Tuning a minibinder against a Nocardiaceae epimerase

The starting design is a helical minibinder of 82 residues that rests its second and third helices against dTDP-4-keto-6-deoxy-D-glucose epimerase from Nocardiaceae. All structures and outcomes here are computed predictions, not measurements.

Target: MRIRELAISGAWEFVPQLHGDSRGYFAEQFKVSEFERAVGRPFDLRQVNTSTSAAGVLRGIHYTEDPPGQAKYVTCLRGAFLDVVVDLRPNSPTFGQWDSVIIDGTQRNSVFVAEGLGHALLSLADDSTTTYLCSLEYTPEFDRDLDAFDPDLGIDWPTTDLDGNPLTYIRSAKDQVAPSFRDTFHLSATDH

Starting design: SEDLEALLNARNDAEFQDALDRLTEYLAETGPSRDVKRRFSELYRRAKRRGLSPEEQRELAREILAVVRESQRDAARRRAAQ

Computed backbone of the complex, before any changes:
């Protein structure tokens, strides 16, 4: 398994080795020993989710109030996504910065997202499917959102899929009404 | 409309949360301003807390409905100006 940390501390890409033969392939998607060796702590698995998305579906930016926080280990099983991580930790040297990884069903690669980070997924193909491990069960009182198109975050969302076809973004009502980054973390304290 | 007031008339948590989801959809349709989004987010967070009394829920419902109705009026003014 190839493992690298992203530009944002606490976000990691995991690329499994695929073991193929005439029947198909096998991959070890998550190994406790390799996760702990790379990240330096156990993953406290509390819930596993699956989602499927049409092309252009954008989910996020989502984060969990910390404490308690929620870590995620997100794997693409089919299709492709742009996986975006945003540093929402106020004391981090990379606060308000983002990084991204393409995750897809061919690589079967995963992104680990530590507590305190924001997360978003843009589907790049119809029937794109994720499964993700969560360190917290569904706890809606701690769920938080930010506007994915916030100009102060400046996320460079692709306007086309991997084949160059135009995407039309599709977002939930909750994501459409999400607040700004500055209103959530900074400007309310300095606006007079 | 009757849907907009459902949050005020909710008799239990399930009805309250369902009405809140419908109000979120109404708000999204109005194209809310940055300020409206900020105020709605703060109220939404409070509405998701556990252990709210019926009185606290009614007070939150009034504040939430006022924000959604403001955004509705803003949208109507934009249409009239076109």
């Amino acid at each position: 398994m190839r493992i690298r940390e992203l530009a944002i501390s606490g976000a990691w890409e995991f690329v499994p080795q695929l073991h193929g033969d005439s029947r198909g392939y096998f991959a070890e998607q998550f190994k406790v020993s390799e996760f702990e060796r790379a990240v330096g702590r156990p993953f406290d698995l509390r819930q596993v989710n699956t989602s499927t998305s049409a092309a252009g579906v954008l989910r996020g930016i989502h984060y969990t109030e910390d404490p308690p926080g929620q870590a995620k280990y997100v794997t693409c099983l089919r299709g492709a996504f742009l996986d975006v991580v945003v540093d929402l930790r106020p004391n981090s040297p990379t606060f308000g910065q983002w990084d991204s990884v393409i995750i897809d069903g061919t690589q079967r690669n995963s992104v680990f997202v530590a507590e305190g980070l924001g997360h978003a997924l843009l589907s790049l193909a119809d029937d794109s499917t994720t499964t993700y491990l969560c360190s917290l069960e569904y706890t809606p009182e701690f769920d938080r959102d930010l506007d994915a198109f916030d100009p102060d975050l400046g996320i460079d969302w692709p306007t086309t899929d991997l084949d160059g076809n135009p995407l039309t973004y599709i977002r939930s009502a909750k994501d459409q009404v999400a607040p700004s980054f500055r209103d959530t973390f900074h400007l309310s304290a300095t606006d007079h | 409309s009757e849907d907009l007031e459902a949050l005020l008339n909710a008799r239990n948590d399930a009805e309250f949360q369902d009405a809140l989801d419908r109000l979120t959809e109404y708000l999204a349709e109005t194209g809310p301003s940055r300020d409206v989004k900020r105020r709605f987010s703060e109220l939404y967070r409070r509405a998701k807390r556990r252990g709210l009394s019926p009185e606290e829920q009614r007070e939150l419902a009034r504040e939430i409905l006022a924000v959604v109705r403001e955004s509705q009026r803003d949208a109507a003014r934009r249409r009239a100006a076109q």

On binder helix 2, T24, E25, L27 and A28 cover a target helix bearing A173, K174, Q176 and V177. From helix 3, K37, F40 and Y44 meet the same stretch, while S41 sits on target P179. At one edge, binder R34 and R38 touch target D183, with R34 forming a salt bridge. At the other, binder K48 touches target P140, binder R50 pairs with target E141, and binder R45 lies against the similarly charged target R144. Every substitution below is in the binder.

Which tag fits the D3→A/T24→I variant: better, worse or tie?

Prediction: Tie. Isoleucine on helix 2 touches target A173 and K174 as threonine does, suggesting that the hydroxyl is dispensable. Position 3, on helix 1, makes no lasting contact either way, and binder F40 loses touch with target V177. The starting design stays.

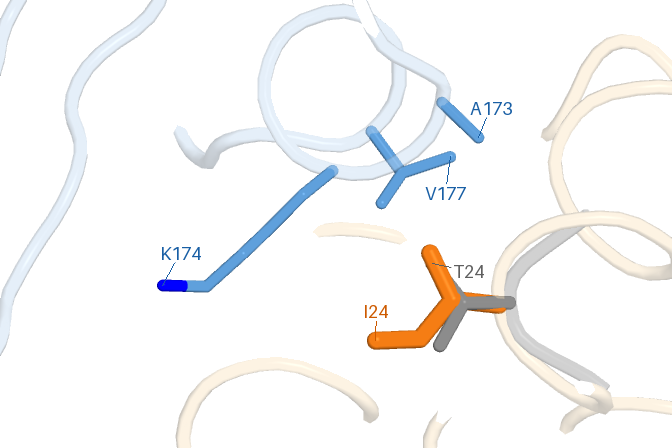
T24→I beside target A173, K174 and V177, with the old side chain gray, the new one orange and target residues blue. Dashes in these pictures mark polar contacts in a single prediction; a bond that most other predictions lack is treated as absent in the text.

Does E25→K/R38→Q favour binding or disfavour it?

Prediction: Strongly disfavours it. The variant has no reliable placement on the target. It reverses a charge beside target A173 and removes a positive charge beside target D183, and either change could be responsible.

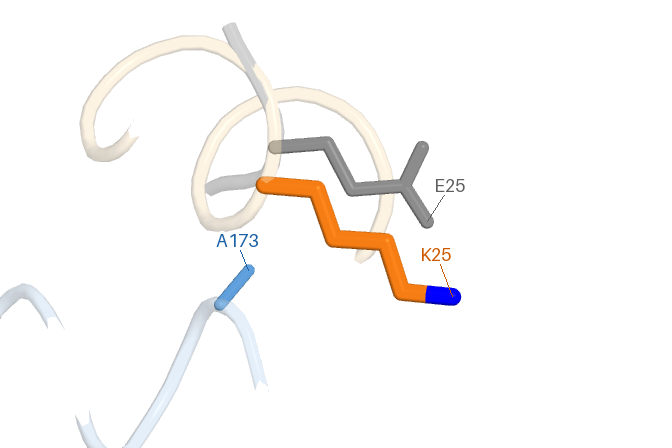
E25→K near target A173, overlaid on the earlier pose.

Can you tell me whether T24→S/S41→T damages the interface?

Prediction: Yes, binding likely suffers greatly, and no dependable pose emerges. Serine takes away a methyl group beside target A173 and K174, while threonine adds one at target P179. Lost packing at the first site and crowding at the second are both plausible.

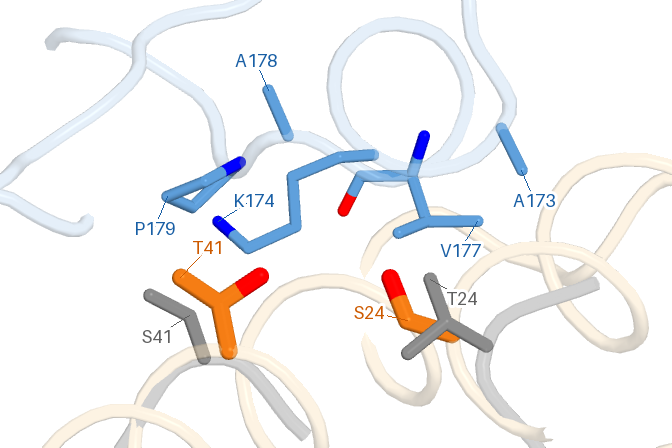
T24→S/S41→T near target A173, K174 and P179, overlaid on the earlier pose.

Is the S41→M/R45→N/E59→R variant a stronger binder?

Prediction: No, it is far weaker, with no trustworthy placement. Removing the positive charge beside target R144 looks helpful on paper, but the shorter asparagine may sacrifice packing, and methionine may crowd target P179. Binder E59, on helix 4, has no regular contact to lose.

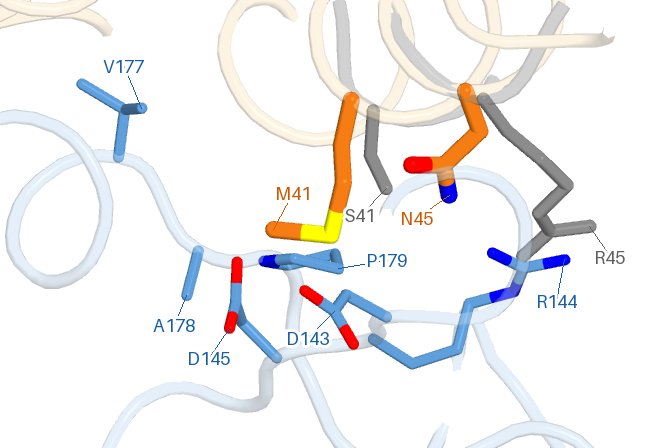
R45→N/S41→M near target R144 and P179, overlaid on the earlier pose.

Is S41→I/Y44→D/R50→N better, worse or a tie?

Prediction: Far worse, and where the binder sits is uncertain. The variant gives up the aromatic side chain against target K174 and the arginine paired with target E141, while adding bulk at target P179. Their separate costs are unknown.

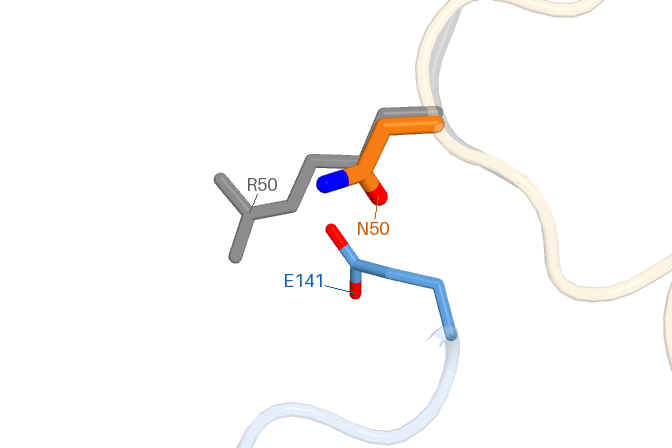
R50→N near target E141, overlaid on the earlier pose.

Does K37→F/R38→N help binding or hinder it?

Prediction: Hinders it severely, leaving no convincing pose. In the starting design, K37 lies along target V177 and A178 and hydrogen-bonds to the backbone of target Q176. A rigid phenyl ring may fit that space poorly, though the shorter, neutral asparagine beside target D183 could also contribute.

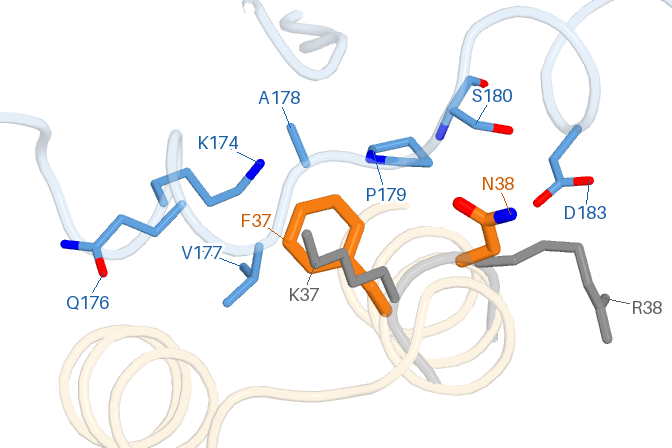
K37→F/R38→N near target Q176, V177, A178 and D183, overlaid on the earlier pose.

Would D3→A/T24→V/R38→A damage the interface?

Prediction: No, it likely benefits binding. Valine replaces threonine's hydroxyl with a methyl and still touches target A173 and K174, whose hydrocarbon portions may suit it. A38 stays against target D183, so that contact needs no arginine, and A3 remains off the interface.

Some contacts fade: binder A28 leaves target Q176, binder F40 leaves target V177, and binder K37 keeps only target V177. Binder K48 now reaches target E141 as well as P140. No single substitution can claim the gain, and all three carry forward in the best design so far.

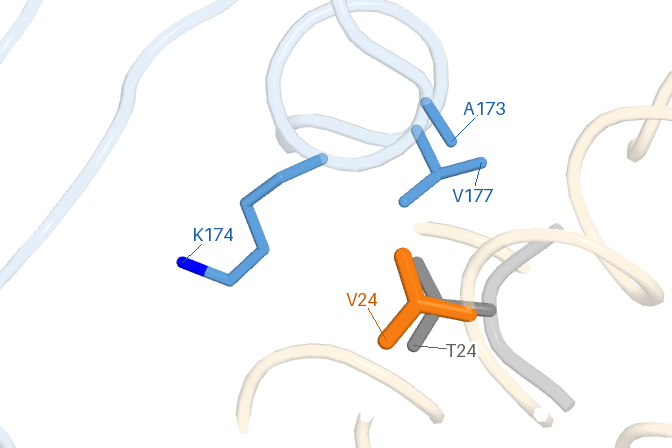
T24→V beside target A173, K174 and V177.

Does R34→E/K48→Q make a stronger binder?

Prediction: No, a weaker one. The salt bridge from binder R34 to target D183 gives way to a glutamate close to target D147 and D183, so repulsion between acids is the likely cause. Further along helix 3, Q48 keeps target E141 but loses target P140.

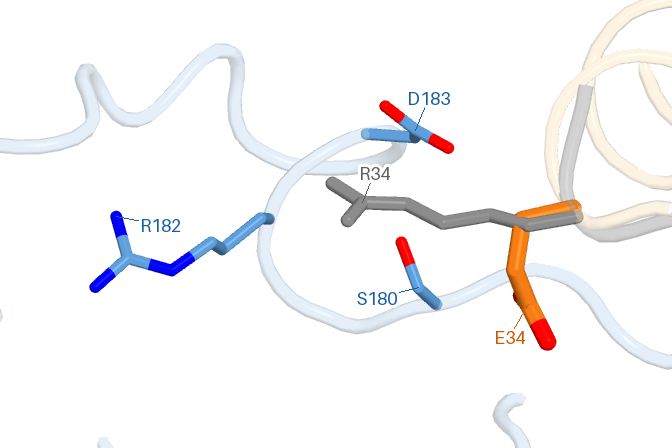
R34→E beside target S180, R182 and D183.

How would you tag K37→T/Y44→Q/R45→N: better, worse or tie?

Prediction: Much worse, with no well-defined binding position. All three side chains on helix 3 shrink, which may strip packing from target V177, K174 and R144, respectively. Once again, a variant lacking the like-charge pairing at binder position 45 fares badly.

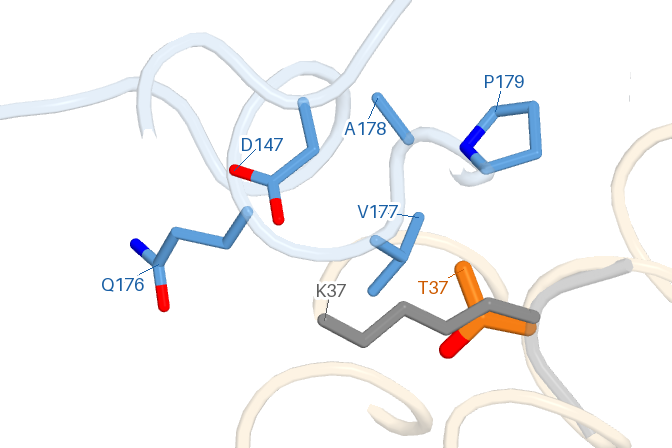
K37→T near target Q176, V177 and A178, overlaid on the earlier pose.

Is binding favoured or disfavoured by E25→F/A38→W/R45→K?

Prediction: Heavily disfavoured. Large rings replace the side chains touching target A173 and D183 and may not fit, while lysine retains the positive charge near target R144. The variant cannot be placed reliably, so crowding is only a guess.

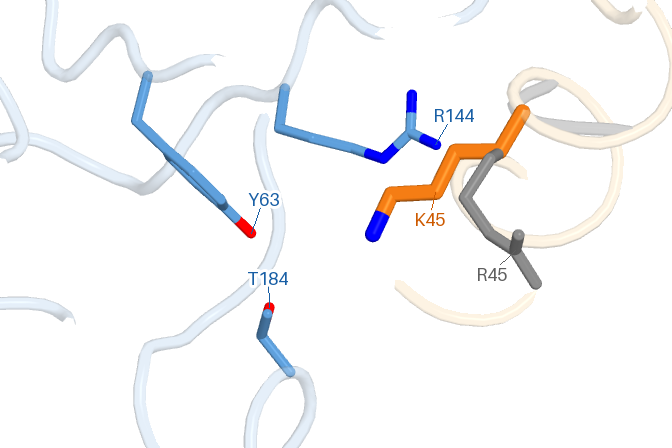
R45→K near target Y63, R144 and T184, overlaid on the earlier pose.

Could you say whether V24→W/K37→F/A38→K harms the interface?

Prediction: Yes, binding likely suffers badly, and the pose is unresolved. Tryptophan may be too large for valine's place against target A173 and K174, and phenylalanine again replaces the flexible lysine on target V177. Any attraction between binder K38 and target D183 fails to compensate.

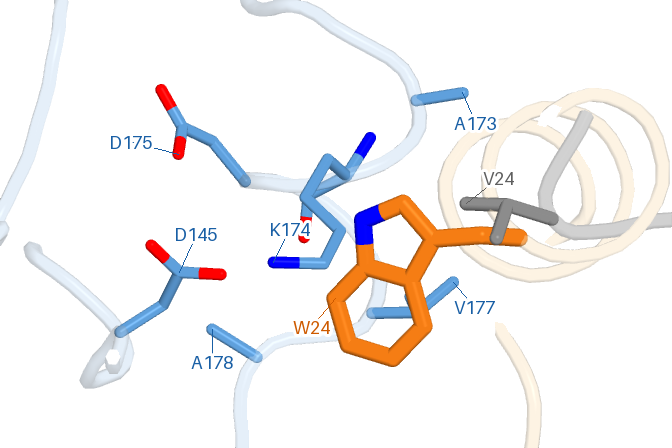
V24→W near target A173, K174 and V177, overlaid on the earlier pose.

Is the E25→W/R34→H/R50→Y variant a stronger binder?

Prediction: No, it is far weaker, and it sits differently. Binder W25 meets target E141 and F142 instead of A173, binder H34 lands on target P90, and binder Y50 only grazes target R46. The salt bridges to target D183 and E141 are gone, suggesting that they help orient the binder.

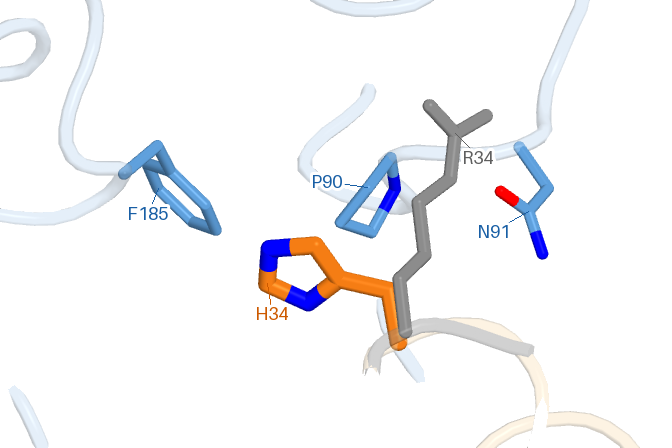
R34→H near target P90, N91 and F185, with the old binder overlaid on the new pose.

Better, worse or tie: which describes A28→L/R34→F/K37→F?

Prediction: Worse by a wide margin, with no credible placement. Leucine adds bulk where alanine sits against target A173, and phenylalanines replace both the arginine paired with target D183 and the lysine on target V177. Added hydrophobic surface does not appear to make up for charge and fit.

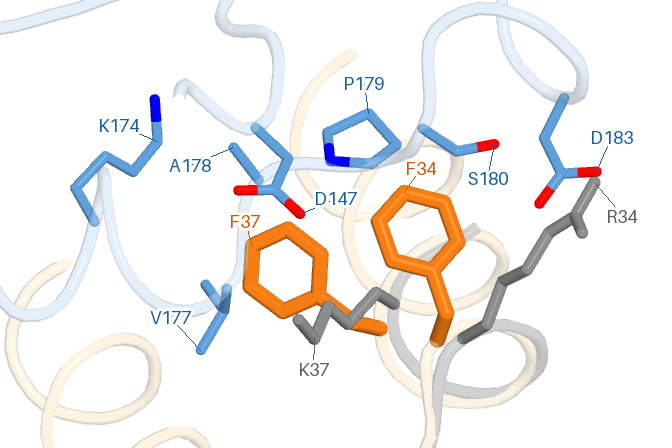
R34→F/K37→F near target D147, V177 and D183, overlaid on the earlier pose.

Does K48→Q/A75→S favour binding or disfavour it?

Prediction: Favours it. Neutral Q48 touches target E141, where lysine touches both P140 and E141, and S75 on helix 4 has no lasting target contact. Binder A28 regains target Q176, while binder R50 still touches target E141 but without its salt bridge. These contacts do not clearly explain the gain.

Both substitutions join the best design so far. Since K48→Q also accompanies R34→E in an earlier step, the charge reversal looks all the more responsible for that loss.

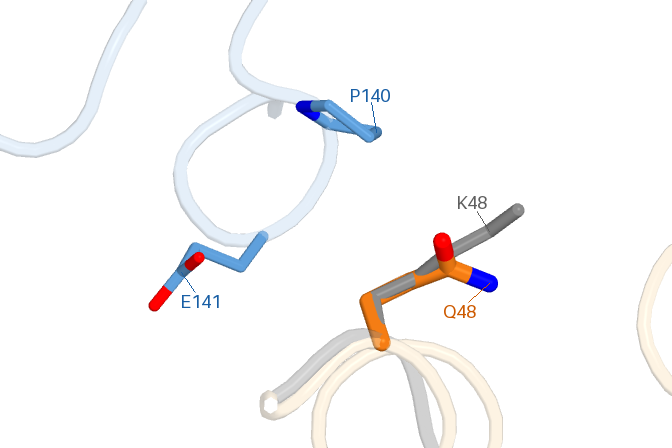
K48→Q beside target P140 and E141.

Can you tell whether D13→N/G31→E/S41→A damages the interface?

Prediction: No, binding likely holds. Alanine rests on target P179 as serine does, suggesting that a small side chain suffices without a hydroxyl. Binder positions 13, on helix 2, and 31, in a loop, make no regular target contact, while binder Q48 picks up target P140. These substitutions are not kept.

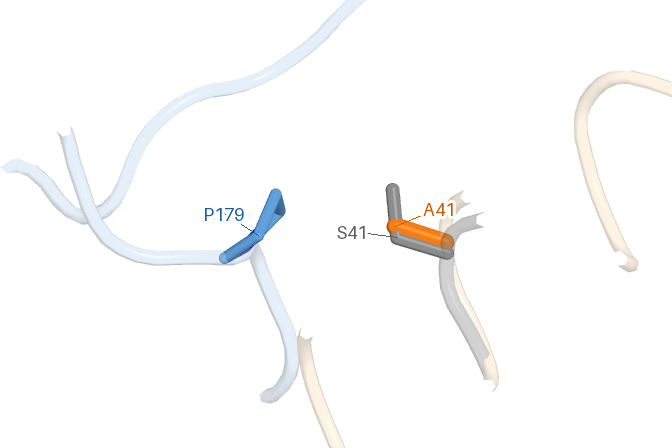
S41→A beside target P179.

Does the K37→R/Q48→E variant bind more strongly?

Prediction: No, much more weakly, despite added contacts. Binder R37 forms a salt bridge with target D147, lies on target V177 and A178, and hydrogen-bonds to the latter's backbone. Binder P32 also reaches target V177. But binder E48 only brushes target P140, E141 and K174. Repulsion from E141 may outweigh the gains, although the arginine is not tested alone.

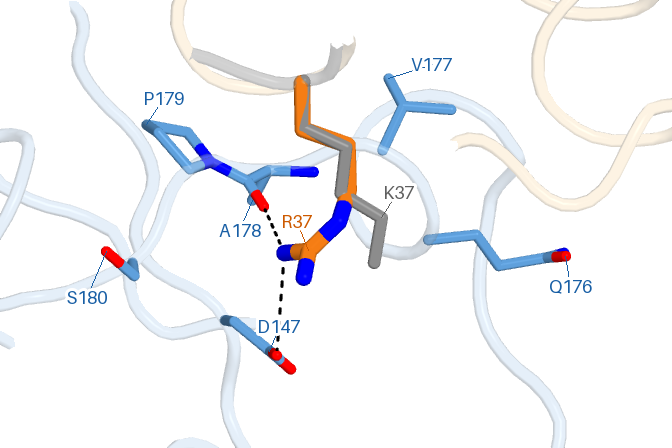
K37→R beside target D147, V177 and A178.

Should V24→L/R34→K/R50→K be tagged better, worse or tie?

Prediction: Far worse, conservative as each substitution is. Leucine keeps target K174 but loses A173. Binder K34 touches target S180 and D183 without the salt bridge, and binder K50 still meets target E141. Valine's compact shape or arginine's forked, hydrogen-bonding tip may matter beyond hydrophobicity and charge alone.

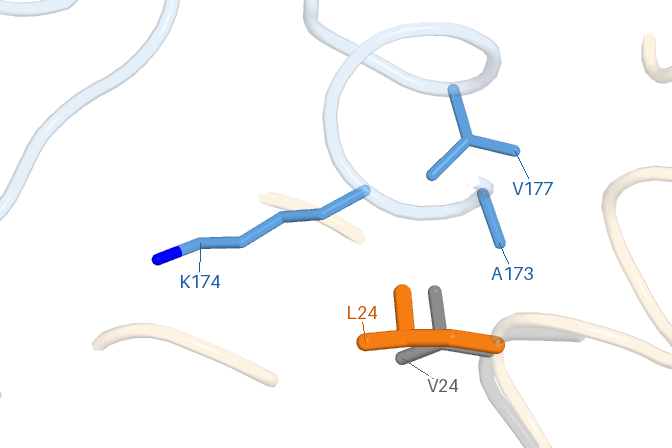
V24→L beside target A173, K174 and V177.

Does L27→F/K37→L/A38→R work for binding or against it?

Prediction: Strongly against it, and no reliable pose remains. Both binder side chains on target V177 change shape, which may spoil the fit around it. Restoring arginine beside target D183 does not rescue the variant.

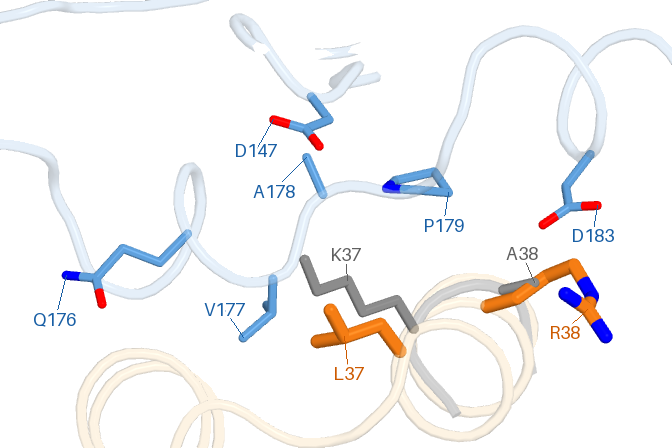
K37→L/A38→R near target V177 and D183, overlaid on the earlier pose.

The best design overall carries D3→A/T24→V/R38→A/K48→Q/A75→S. It is predicted to bind better than the starting design, and its interface is modelled with confidence.

Final design: SEALEALLNARNDAEFQDALDRLVEYLAETGPSRDVKARFSELYRRAQRRGLSPEEQRELAREILAVVRESQRDSARRRAAQ

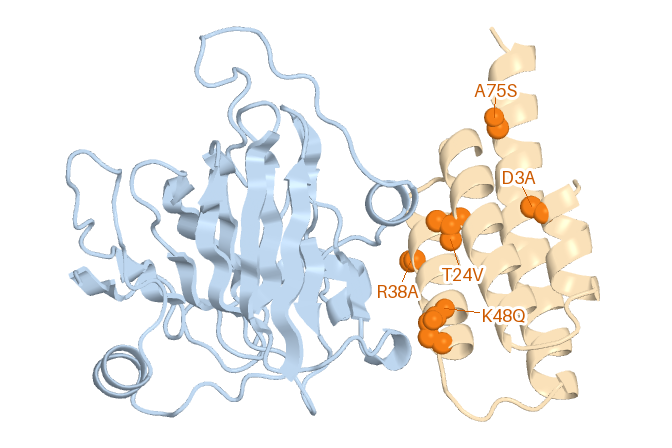
The final complex, with the target pale blue, the binder pale orange and side chains that differ from the start as orange spheres.

Against this target, the predictions favour a close fit over the stretch from target A173 to P179. Binder V24 and A28 supply compact nonpolar surfaces, with E25 alongside. Binder L27 and the flexible K37 cover target V177, aromatic Y44 lies on target K174, and a small serine or alanine at binder position 41 suits target P179.

At the edges, they favour arginine at binder position 34 for its salt bridge to target D183, with alanine sufficient at 38. The preferred design sets neutral Q48 and long R50 against target E141 and retains R45 against target R144 despite their shared charge. The predictions argue against acids at binder positions 34 and 48, bulky replacements at 24, 25, 28, 37, 38 and 41, and shorter side chains at 44 and 45. Because every step combines substitutions, each of these preferences is an inference.